# Tuning an antibody Fv against a DUF86 domain-containing protein

The starting design was an antibody Fv seated on a mostly helical face of a DUF86 domain-containing protein from the Terrabacteria group.

Target sequence: MSKIDDLTRLKHIRDASERIIQFTEGRSRSDLDTDEMLALALVRLVEIIGEAANHISPDCQGNYSNIPWRQMIGMRNRLVHAYFDVDLDILWVVVSRNIPTVLGQITTVLAMLENQ

Starting design: VH: QVQLVESGGGLVQPGGSLRLSCAASGLSFLAINMNWVRQAPGKGLEWVSVISYKGNINYADSVKGRFTISRHNSKNTLYLEMNSLRPEDTAVYYCARADWWPFWAMDVWGQGTTVTVSS VL: DIQLTQSPSSLSASVGDRVTITCQASQDIDRDLNWYQQKPGKAPKLLIYDANTLHTGVPSRFSASGSGTDFTFTISSLQPEDIATYYCQHTDESSGEWYTFGGGTKVEIK

In silico complex, binder last:
């Protein structure tokens, strides 16, 4: 695995995070109760972020240890385990609070790596 | 911007009752576990109780049966009803928020309210 | 029930010294250990969670390591503002529905 593979995975995290923000614009927690398509799309985007984070090299994760890699990877276990009984409260918190923070952190890392 | 403020502490006689409140601002209780933690004078931290975002409740053995934790979601307020108070319940009582994101660590604390149980 | 034993109960060190605190769990708790700082008269503050992850805004001179039963917290270069009592804490990271604190370690500057 090369440093270019890490850069690609970081871009996947950024792109999925930006889509989550776009899909949740103007929405509220209650929309997850009535809009199944939105809820399923958000679950899938969260899974993509976790999968991409899991493929980031240990060296890259170590260089950016303030990024919550284990939490990002573990998001899927919280949501996938409860597929038909998805925890919509946790899903909403993840997409509305946690992912915007992750996006900021990943964007900073991408800016640093792309200027090298 | 997230802030927790405890109130309701005071002086009470053994066997008495007291109700503590913790007002939350800058957050909702959605997907948040709320805790009470106490600290006797000159002693360490002791966990007292939790109410989870799903409504699950646990108490430390030392307070079980005497204390009741509850929350009022529309008021963003956590409560601790303390009955049959004993001198060893004398402490500063903190409320603390825990979010799954830092693996349920207590990442936001109030400033505490003092309970003194004395004759 | 899980018990946490911190060592030492207190210590004194000079500014610039490396300070090490240990926390031992009575059974294997994987990485489910947090570290808090409490300055005199103040509420505790989260420093480190999940054994070794720095909380947002925590200076890099703070670090921690360990898993299973033996955990270590380190201040690489002690500063005057680090005078505090430090606590380890365990909770089940899957639920966060039960907590245990260590007895604390008081750190002073000599």

All structures and effects on binding described here were computed predictions, not measurements. Numbering is sequential along each chain rather than by an antibody scheme.

In CDR-H3, heavy-chain Trp100 and Trp101 covered a hydrophobic patch including target Met75, Ile90, Val94 and Val102, while heavy-chain Asp99 formed a salt bridge with target Arg97. On one flank, heavy-chain Leu30, Ala31 and Tyr53 lay along the target stretch from Asp87 to Val93. On the other, light-chain Asp50 paired with target Arg70.

## 1. Light-chain Tyr49His

Light-chain Tyr49, a framework residue, hydrogen-bonded to target Gln71. Replacing it with histidine was predicted to be neutral, so the starting design remained the running best. Histidine kept the bond, suggesting that one polar ring could stand in for another.

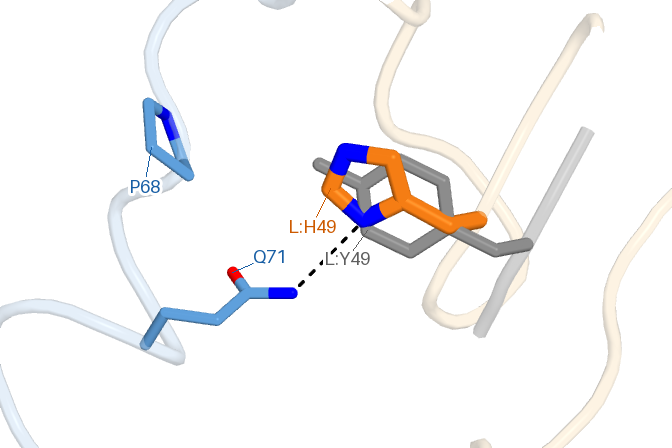
Light-chain Tyr49His near target Pro68 and Gln71, with the old side chain gray, the new one orange and target residues blue. Each close-up shows one of several predicted models, with close polar atoms joined by dashes; only those that persist from model to model count as bonds in the text.

## 2. Heavy-chain Ala31Lys

In CDR-H1, Ala31 nestled against target Asp89, Ile90 and Val93. With lysine there, the modelled interaction got far weaker. No reliable pose emerged, but a long, charged side chain probably fitted poorly in this snug, partly hydrophobic spot, despite the nearby aspartate.

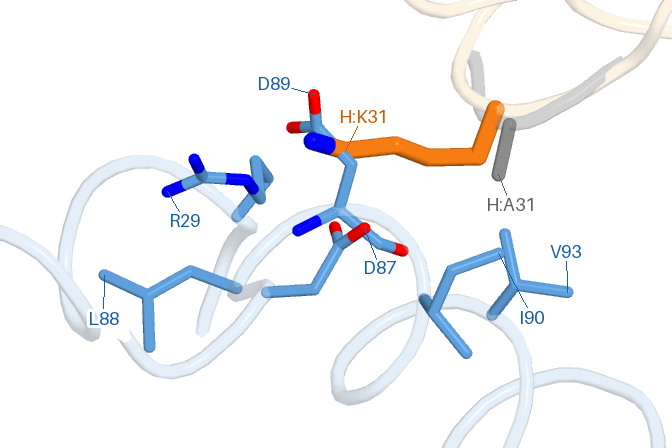
Heavy-chain Ala31Lys laid onto the earlier design's pose, near target Asp89, Ile90 and Val93.

## 3. Heavy-chain Ile32Asp + Tyr53Ile + light-chain Thr53His

Heavy-chain Ile32 in CDR-H1 grazed target Arg97, while Tyr53 in CDR-H2 hydrogen-bonded to target Asp87 and leaned on Ile90. Light-chain Thr53 in CDR-L2 just reached target Ser65. The calculation strongly disfavored the combination. The Fv could not be placed with confidence, so no contacts were available to single out a cause.

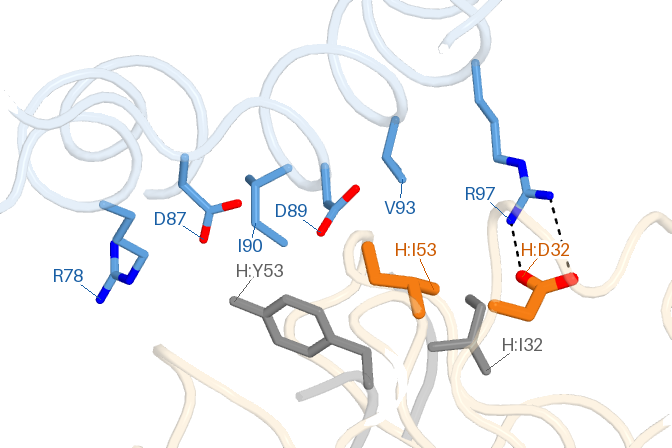
Heavy-chain Ile32Asp + Tyr53Ile with target Asp87, Ile90 and Arg97.

## 4. Heavy-chain Leu30Glu + Tyr53Phe

Leu30 in CDR-H1 rested against target Arg29, Asp89, Trp92 and Val93, and heavy-chain Tyr53 supplied the bond to target Asp87. This variant roughly matched the running best in silico and was not kept. The pose shifted: heavy-chain Glu30 disengaged, Phe53 met target Asp89 and Ile90, and heavy-chain Lys54 and Trp104 gained packing that may have offset the losses.

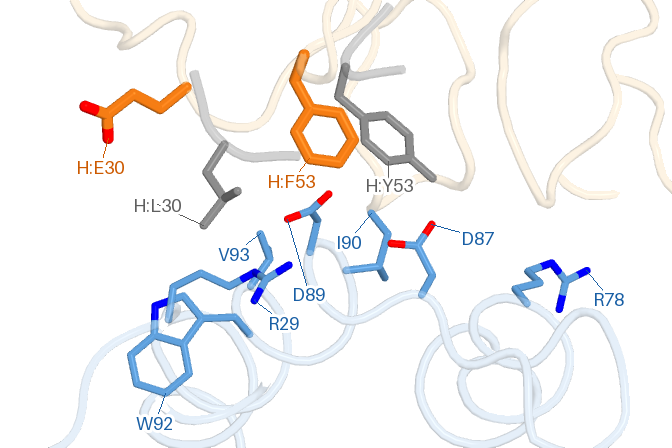
Heavy-chain Leu30Glu + Tyr53Phe with target Asp87, Asp89, Ile90, Trp92 and Val93.

## 5. Heavy-chain Pro102Tyr + Phe103His

Within CDR-H3, Pro102 brushed target Gln71, and its neighbor Phe103 lay against target Arg70 and Gln71. The modelled interaction got far stronger, and this variant became the running best.

The new side chains explained little directly, since the tyrosine only skimmed target Asn98 and the histidine target Gln71. Heavy-chain Trp101, however, gained packing against target Val94. Removing proline's backbone constraint may have let the loop settle better, though this variant alone could not separate the mutations.

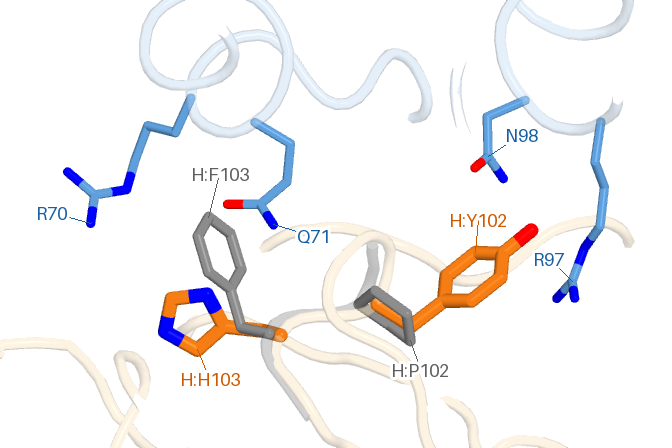
Heavy-chain Pro102Tyr + Phe103His with target Arg70, Gln71 and Asn98.

## 6. Heavy-chain Ala31Val + Lys54Arg + Trp100Asn

Heavy-chain Trp100 now spanned target Gln71, Gly74, Met75, Arg78, Ile90 and Val94. Heavy-chain Ala31 held its original spot, and Lys54 in CDR-H2 lightly touched target Asp87. Together the mutations were predicted to be highly deleterious.

Valine preserved alanine's contacts and arginine found no lasting partner, while asparagine scarcely reached target Arg78. The likeliest cost was leaving the hydrophobic patch without its large ring, although heavy-chain Tyr53 also lost hydrogen bonds.

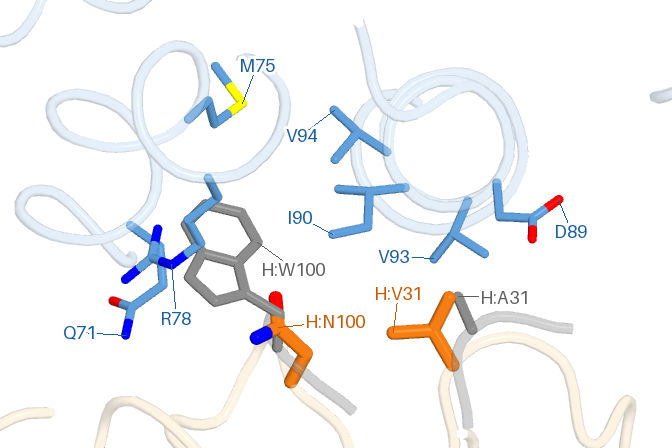
Heavy-chain Ala31Val + Trp100Asn with target Met75, Arg78, Ile90 and Val94.

## 7. Heavy-chain Lys54Gln + Arg97Ser

Heavy-chain Lys54 was at the margin of target Asp87, and heavy-chain Arg97 in CDR-H3 sat near the target's own Arg97. The calculation was indifferent to replacing both, and the running best stood. Neither new residue engaged the target consistently. The like-charge pairing disappeared, so it had probably cost little.

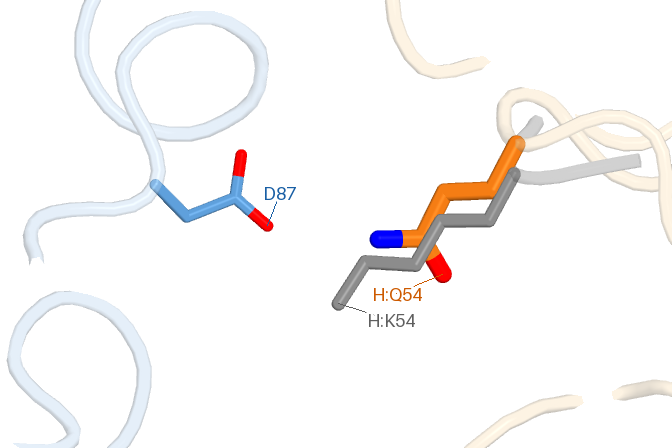
Heavy-chain Lys54Gln with target Asp87.

## 8. Heavy-chain Tyr53Phe + Trp101Val

Heavy-chain Tyr53 hydrogen-bonded to target Arg78 and Asp87, while heavy-chain Trp101 lay among target Pro68, Gln71, Met75, Val94, Asn98 and Val102. The variant underperformed in silico by a wide margin.

The Fv adopted a different pose, with valine reaching only target Gly74 and Met75. Because Tyr53Phe had been tolerated in variant 4, albeit in another setting, losing the broad tryptophan ring was the more plausible cause.

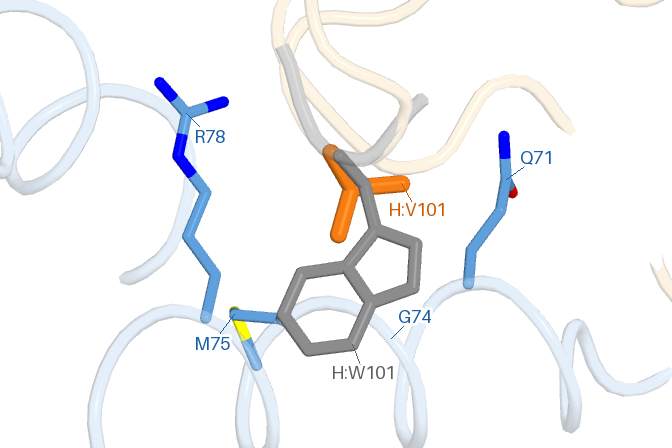
Heavy-chain Trp101Val near target Gly74 and Met75, with the old binder laid onto the new pose.

## 9. Light-chain Glu93Asp

Glu93 in CDR-L3 had no persistent contact with the target. Shortening it was predicted to be harmless but no help, and it was not adopted. Aspartate formed a salt bridge with target Arg78 while heavy-chain Tyr53 lost its bond to that arginine, perhaps an even trade.

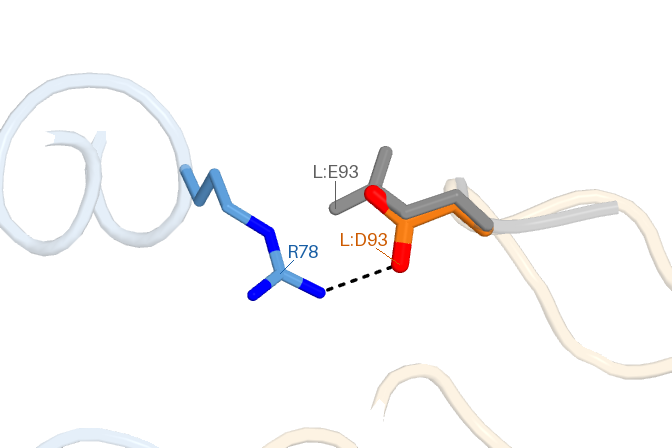
Light-chain Glu93Asp with target Arg78.

## 10. Heavy-chain His103Tyr

Heavy-chain His103 made only glancing contact with target Gln71. Tyrosine was favored by the calculation and was carried into the running best.

It lay against target Gln71 and Arg78. Heavy-chain Trp100 moved its backbone hydrogen bond from target Gln71 to Arg78 and picked up target Leu79. The larger, less polar ring probably suited the aliphatic stems of glutamine and arginine better than histidine did.

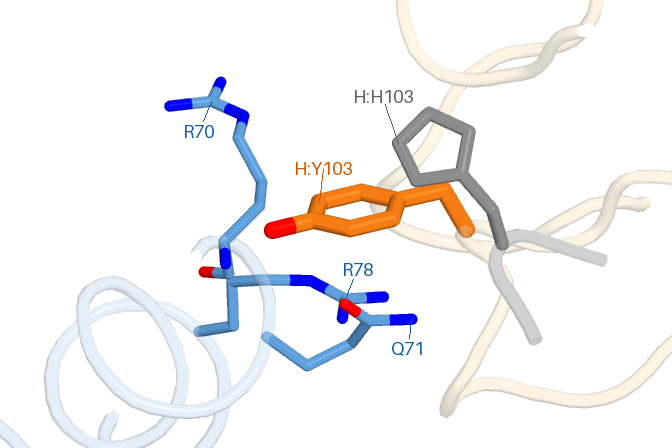
Heavy-chain His103Tyr with target Arg70, Gln71 and Arg78.

## 11. Light-chain Glu93Asp

In the updated running best, light-chain Glu93 just reached target Arg78. The modelled interaction was essentially unchanged by aspartate, so glutamate stayed. The shorter acid made similarly faint contact, apparently too peripheral for its length to matter.

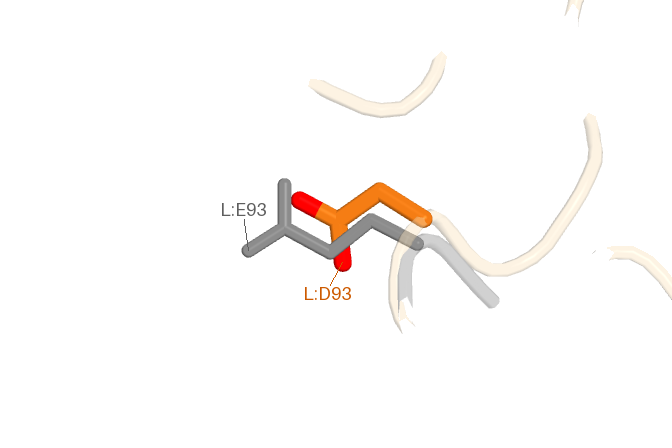
Light-chain Glu93Asp, with no target residue near enough to be drawn.

## 12. Heavy-chain Ser28Asp + Leu30Gln + Ala31Gly

In CDR-H1, Ser28 had no stable partner, whereas Leu30 and Ala31 together covered target Asp89, Ile90 and Val93. The set was predicted to be neutral and was left behind. Glycine gave up most of alanine's packing, but glutamine held target Val93 and added a backbone hydrogen bond to target Arg97, which aspartate also grazed. These small changes may have cancelled out.

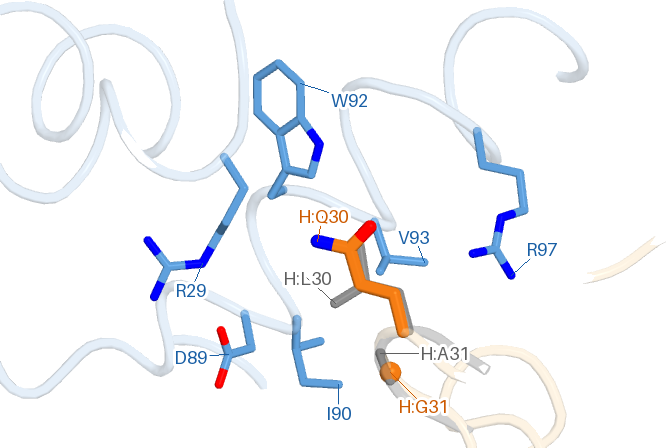
Heavy-chain Leu30Gln + Ala31Gly with target Asp89, Ile90, Val93 and Arg97.

## 13. Heavy-chain Tyr53Gln + Lys54His + Trp100Ile

Heavy-chain Tyr53 and Lys54 held target Asp87 by a hydrogen bond and a salt bridge, respectively. Heavy-chain Trp100 covered target Met75, Arg78, Leu79, Ile90 and Val94. Mutating them made the modelled interaction much weaker.

Both links to target Asp87 vanished, and isoleucine reached only target Arg78 and Ile90. Hydrophobicity alone may be insufficient at heavy-chain position 100, though the CDR-H2 mutations could share the blame.

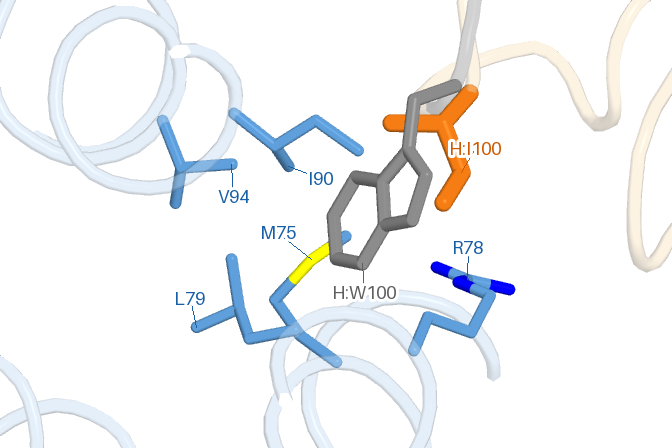
Heavy-chain Trp100Ile with target Met75, Arg78, Leu79, Ile90 and Val94.

## 14. Heavy-chain Tyr103Phe

Heavy-chain Tyr103 rested on target Gln71 and Arg78. Removing its hydroxyl was predicted to be neutral, and tyrosine was retained. Phenylalanine settled against target Arg70 and Gln71, suggesting that the ring mattered more than the hydroxyl.

This variant differed from the starting design only by heavy-chain Pro102Tyr, yet it matched the running best. That pointed to Pro102Tyr as the source of the predicted gain in variant 5.

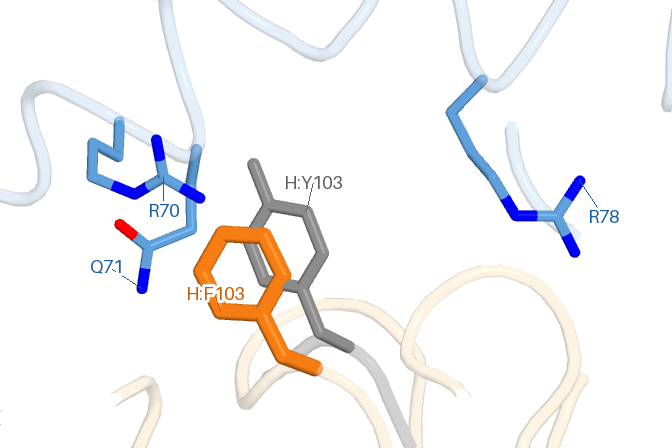
Heavy-chain Tyr103Phe with target Arg70, Gln71 and Arg78.

## 15. Light-chain Asn52Asp + Glu93Asp

Asn52 in CDR-L2 made no sustained contact, and light-chain Glu93 skimmed target Arg78. The pair was neither favored nor disfavored by the calculation, leaving the running best unchanged. Their contacts stayed as they were, so the added negative charge was probably too remote to help.

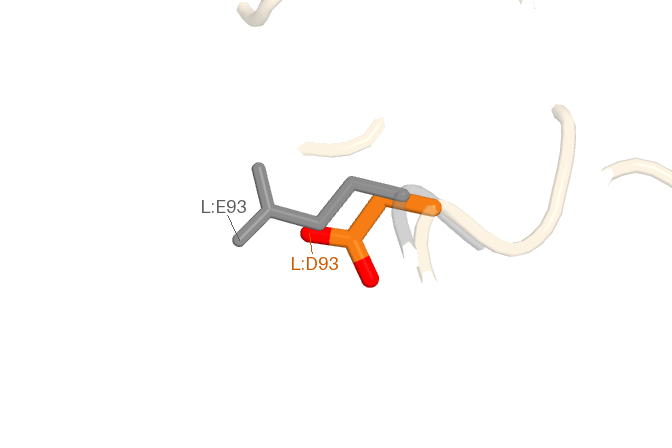
Light-chain Glu93Asp, without any target residue in drawing range.

## 16. Heavy-chain Ser28Asn + Tyr103Lys + light-chain Tyr49Arg

Heavy-chain Ser28 was unengaged, while heavy-chain Tyr103 and light-chain Tyr49 both pressed against target Gln71, the latter with a hydrogen bond. This variant underperformed the running best in silico.

Lysine still met target Gln71 but brought positive charge close to target Arg70. The new arginine only brushed target Asn66 and Pro68, as asparagine did target Arg97. Repulsion and lost aromatic packing were both plausible causes.

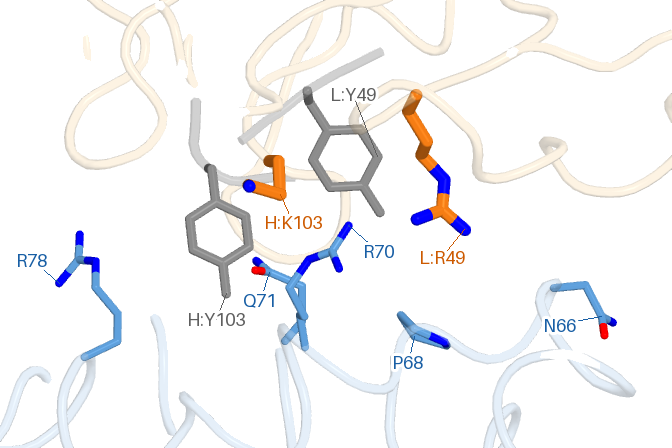
Heavy-chain Tyr103Lys + light-chain Tyr49Arg with target Asn66, Pro68, Arg70 and Gln71.

## 17. Heavy-chain Trp100Phe + light-chain Tyr49Val + Gly96Pro

Heavy-chain Trp100 occupied the hydrophobic patch, light-chain Tyr49 bonded to target Gln71, and Gly96 in CDR-L3 had no regular target contact. The combination was predicted to be beneficial and became the running best.

Phenylalanine preserved tryptophan's contacts, including the backbone bond to target Arg78, while neither valine nor proline engaged the target steadily. Light-chain Thr53 gained packing against target Arg70, and light-chain Glu93 formed a salt bridge with target Arg78, although heavy-chain Tyr53 let go of target Asp87. A stiffer CDR-L3 or smaller side chains may have let the light chain settle closer, but no mutation could be credited individually.

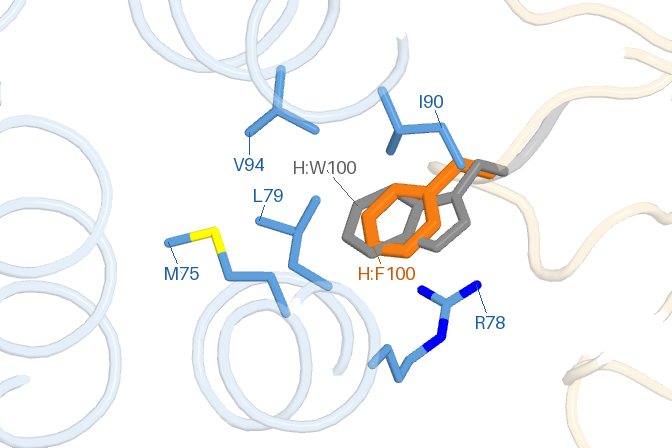
Heavy-chain Trp100Phe with target Met75, Arg78, Leu79, Ile90 and Val94.

## The resulting design and the target's preferences

Variant 17 was the best overall and far outperformed the starting design in silico, with a confidently predicted interface. It carried heavy-chain Trp100Phe + Pro102Tyr + Phe103Tyr and light-chain Tyr49Val + Gly96Pro.

Final design: VH: QVQLVESGGGLVQPGGSLRLSCAASGLSFLAINMNWVRQAPGKGLEWVSVISYKGNINYADSVKGRFTISRHNSKNTLYLEMNSLRPEDTAVYYCARADFWYYWAMDVWGQGTTVTVSS VL: DIQLTQSPSSLSASVGDRVTITCQASQDIDRDLNWYQQKPGKAPKLLIVDANTLHTGVPSRFSASGSGTDFTFTISSLQPEDIATYYCQHTDESSPEWYTFGGGTKVEIK

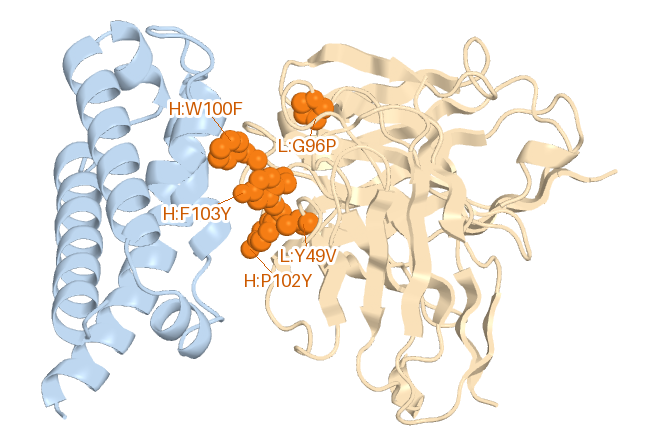
The whole final complex, with the target pale blue, the binder pale orange and side chains that differ from the start as orange spheres.

Above all, the predictions favored an aromatic CDR-H3. Heavy-chain position 100 suited phenylalanine or tryptophan over target Met75, Leu79, Ile90 and Val94, while heavy-chain Trp101 extended that cover toward target Pro68 and Val102. Heavy-chain position 103 suited tyrosine or phenylalanine against target Gln71 and the nearby arginines. At heavy-chain position 102, tyrosine was preferred to proline, possibly through loop shape.

Around this core, the favored design placed light-chain Asp50 and Glu93 against target Arg70 and Arg78, and kept heavy-chain position 31 small beside target Ile90. Heavy-chain position 30 and light-chain position 49 were more permissive. The calculations argued against lysine at heavy-chain position 31. Less directly, because other mutations came along, they also argued against positive charge at heavy-chain position 103 and against smaller, nonaromatic side chains at heavy-chain positions 100 and 101.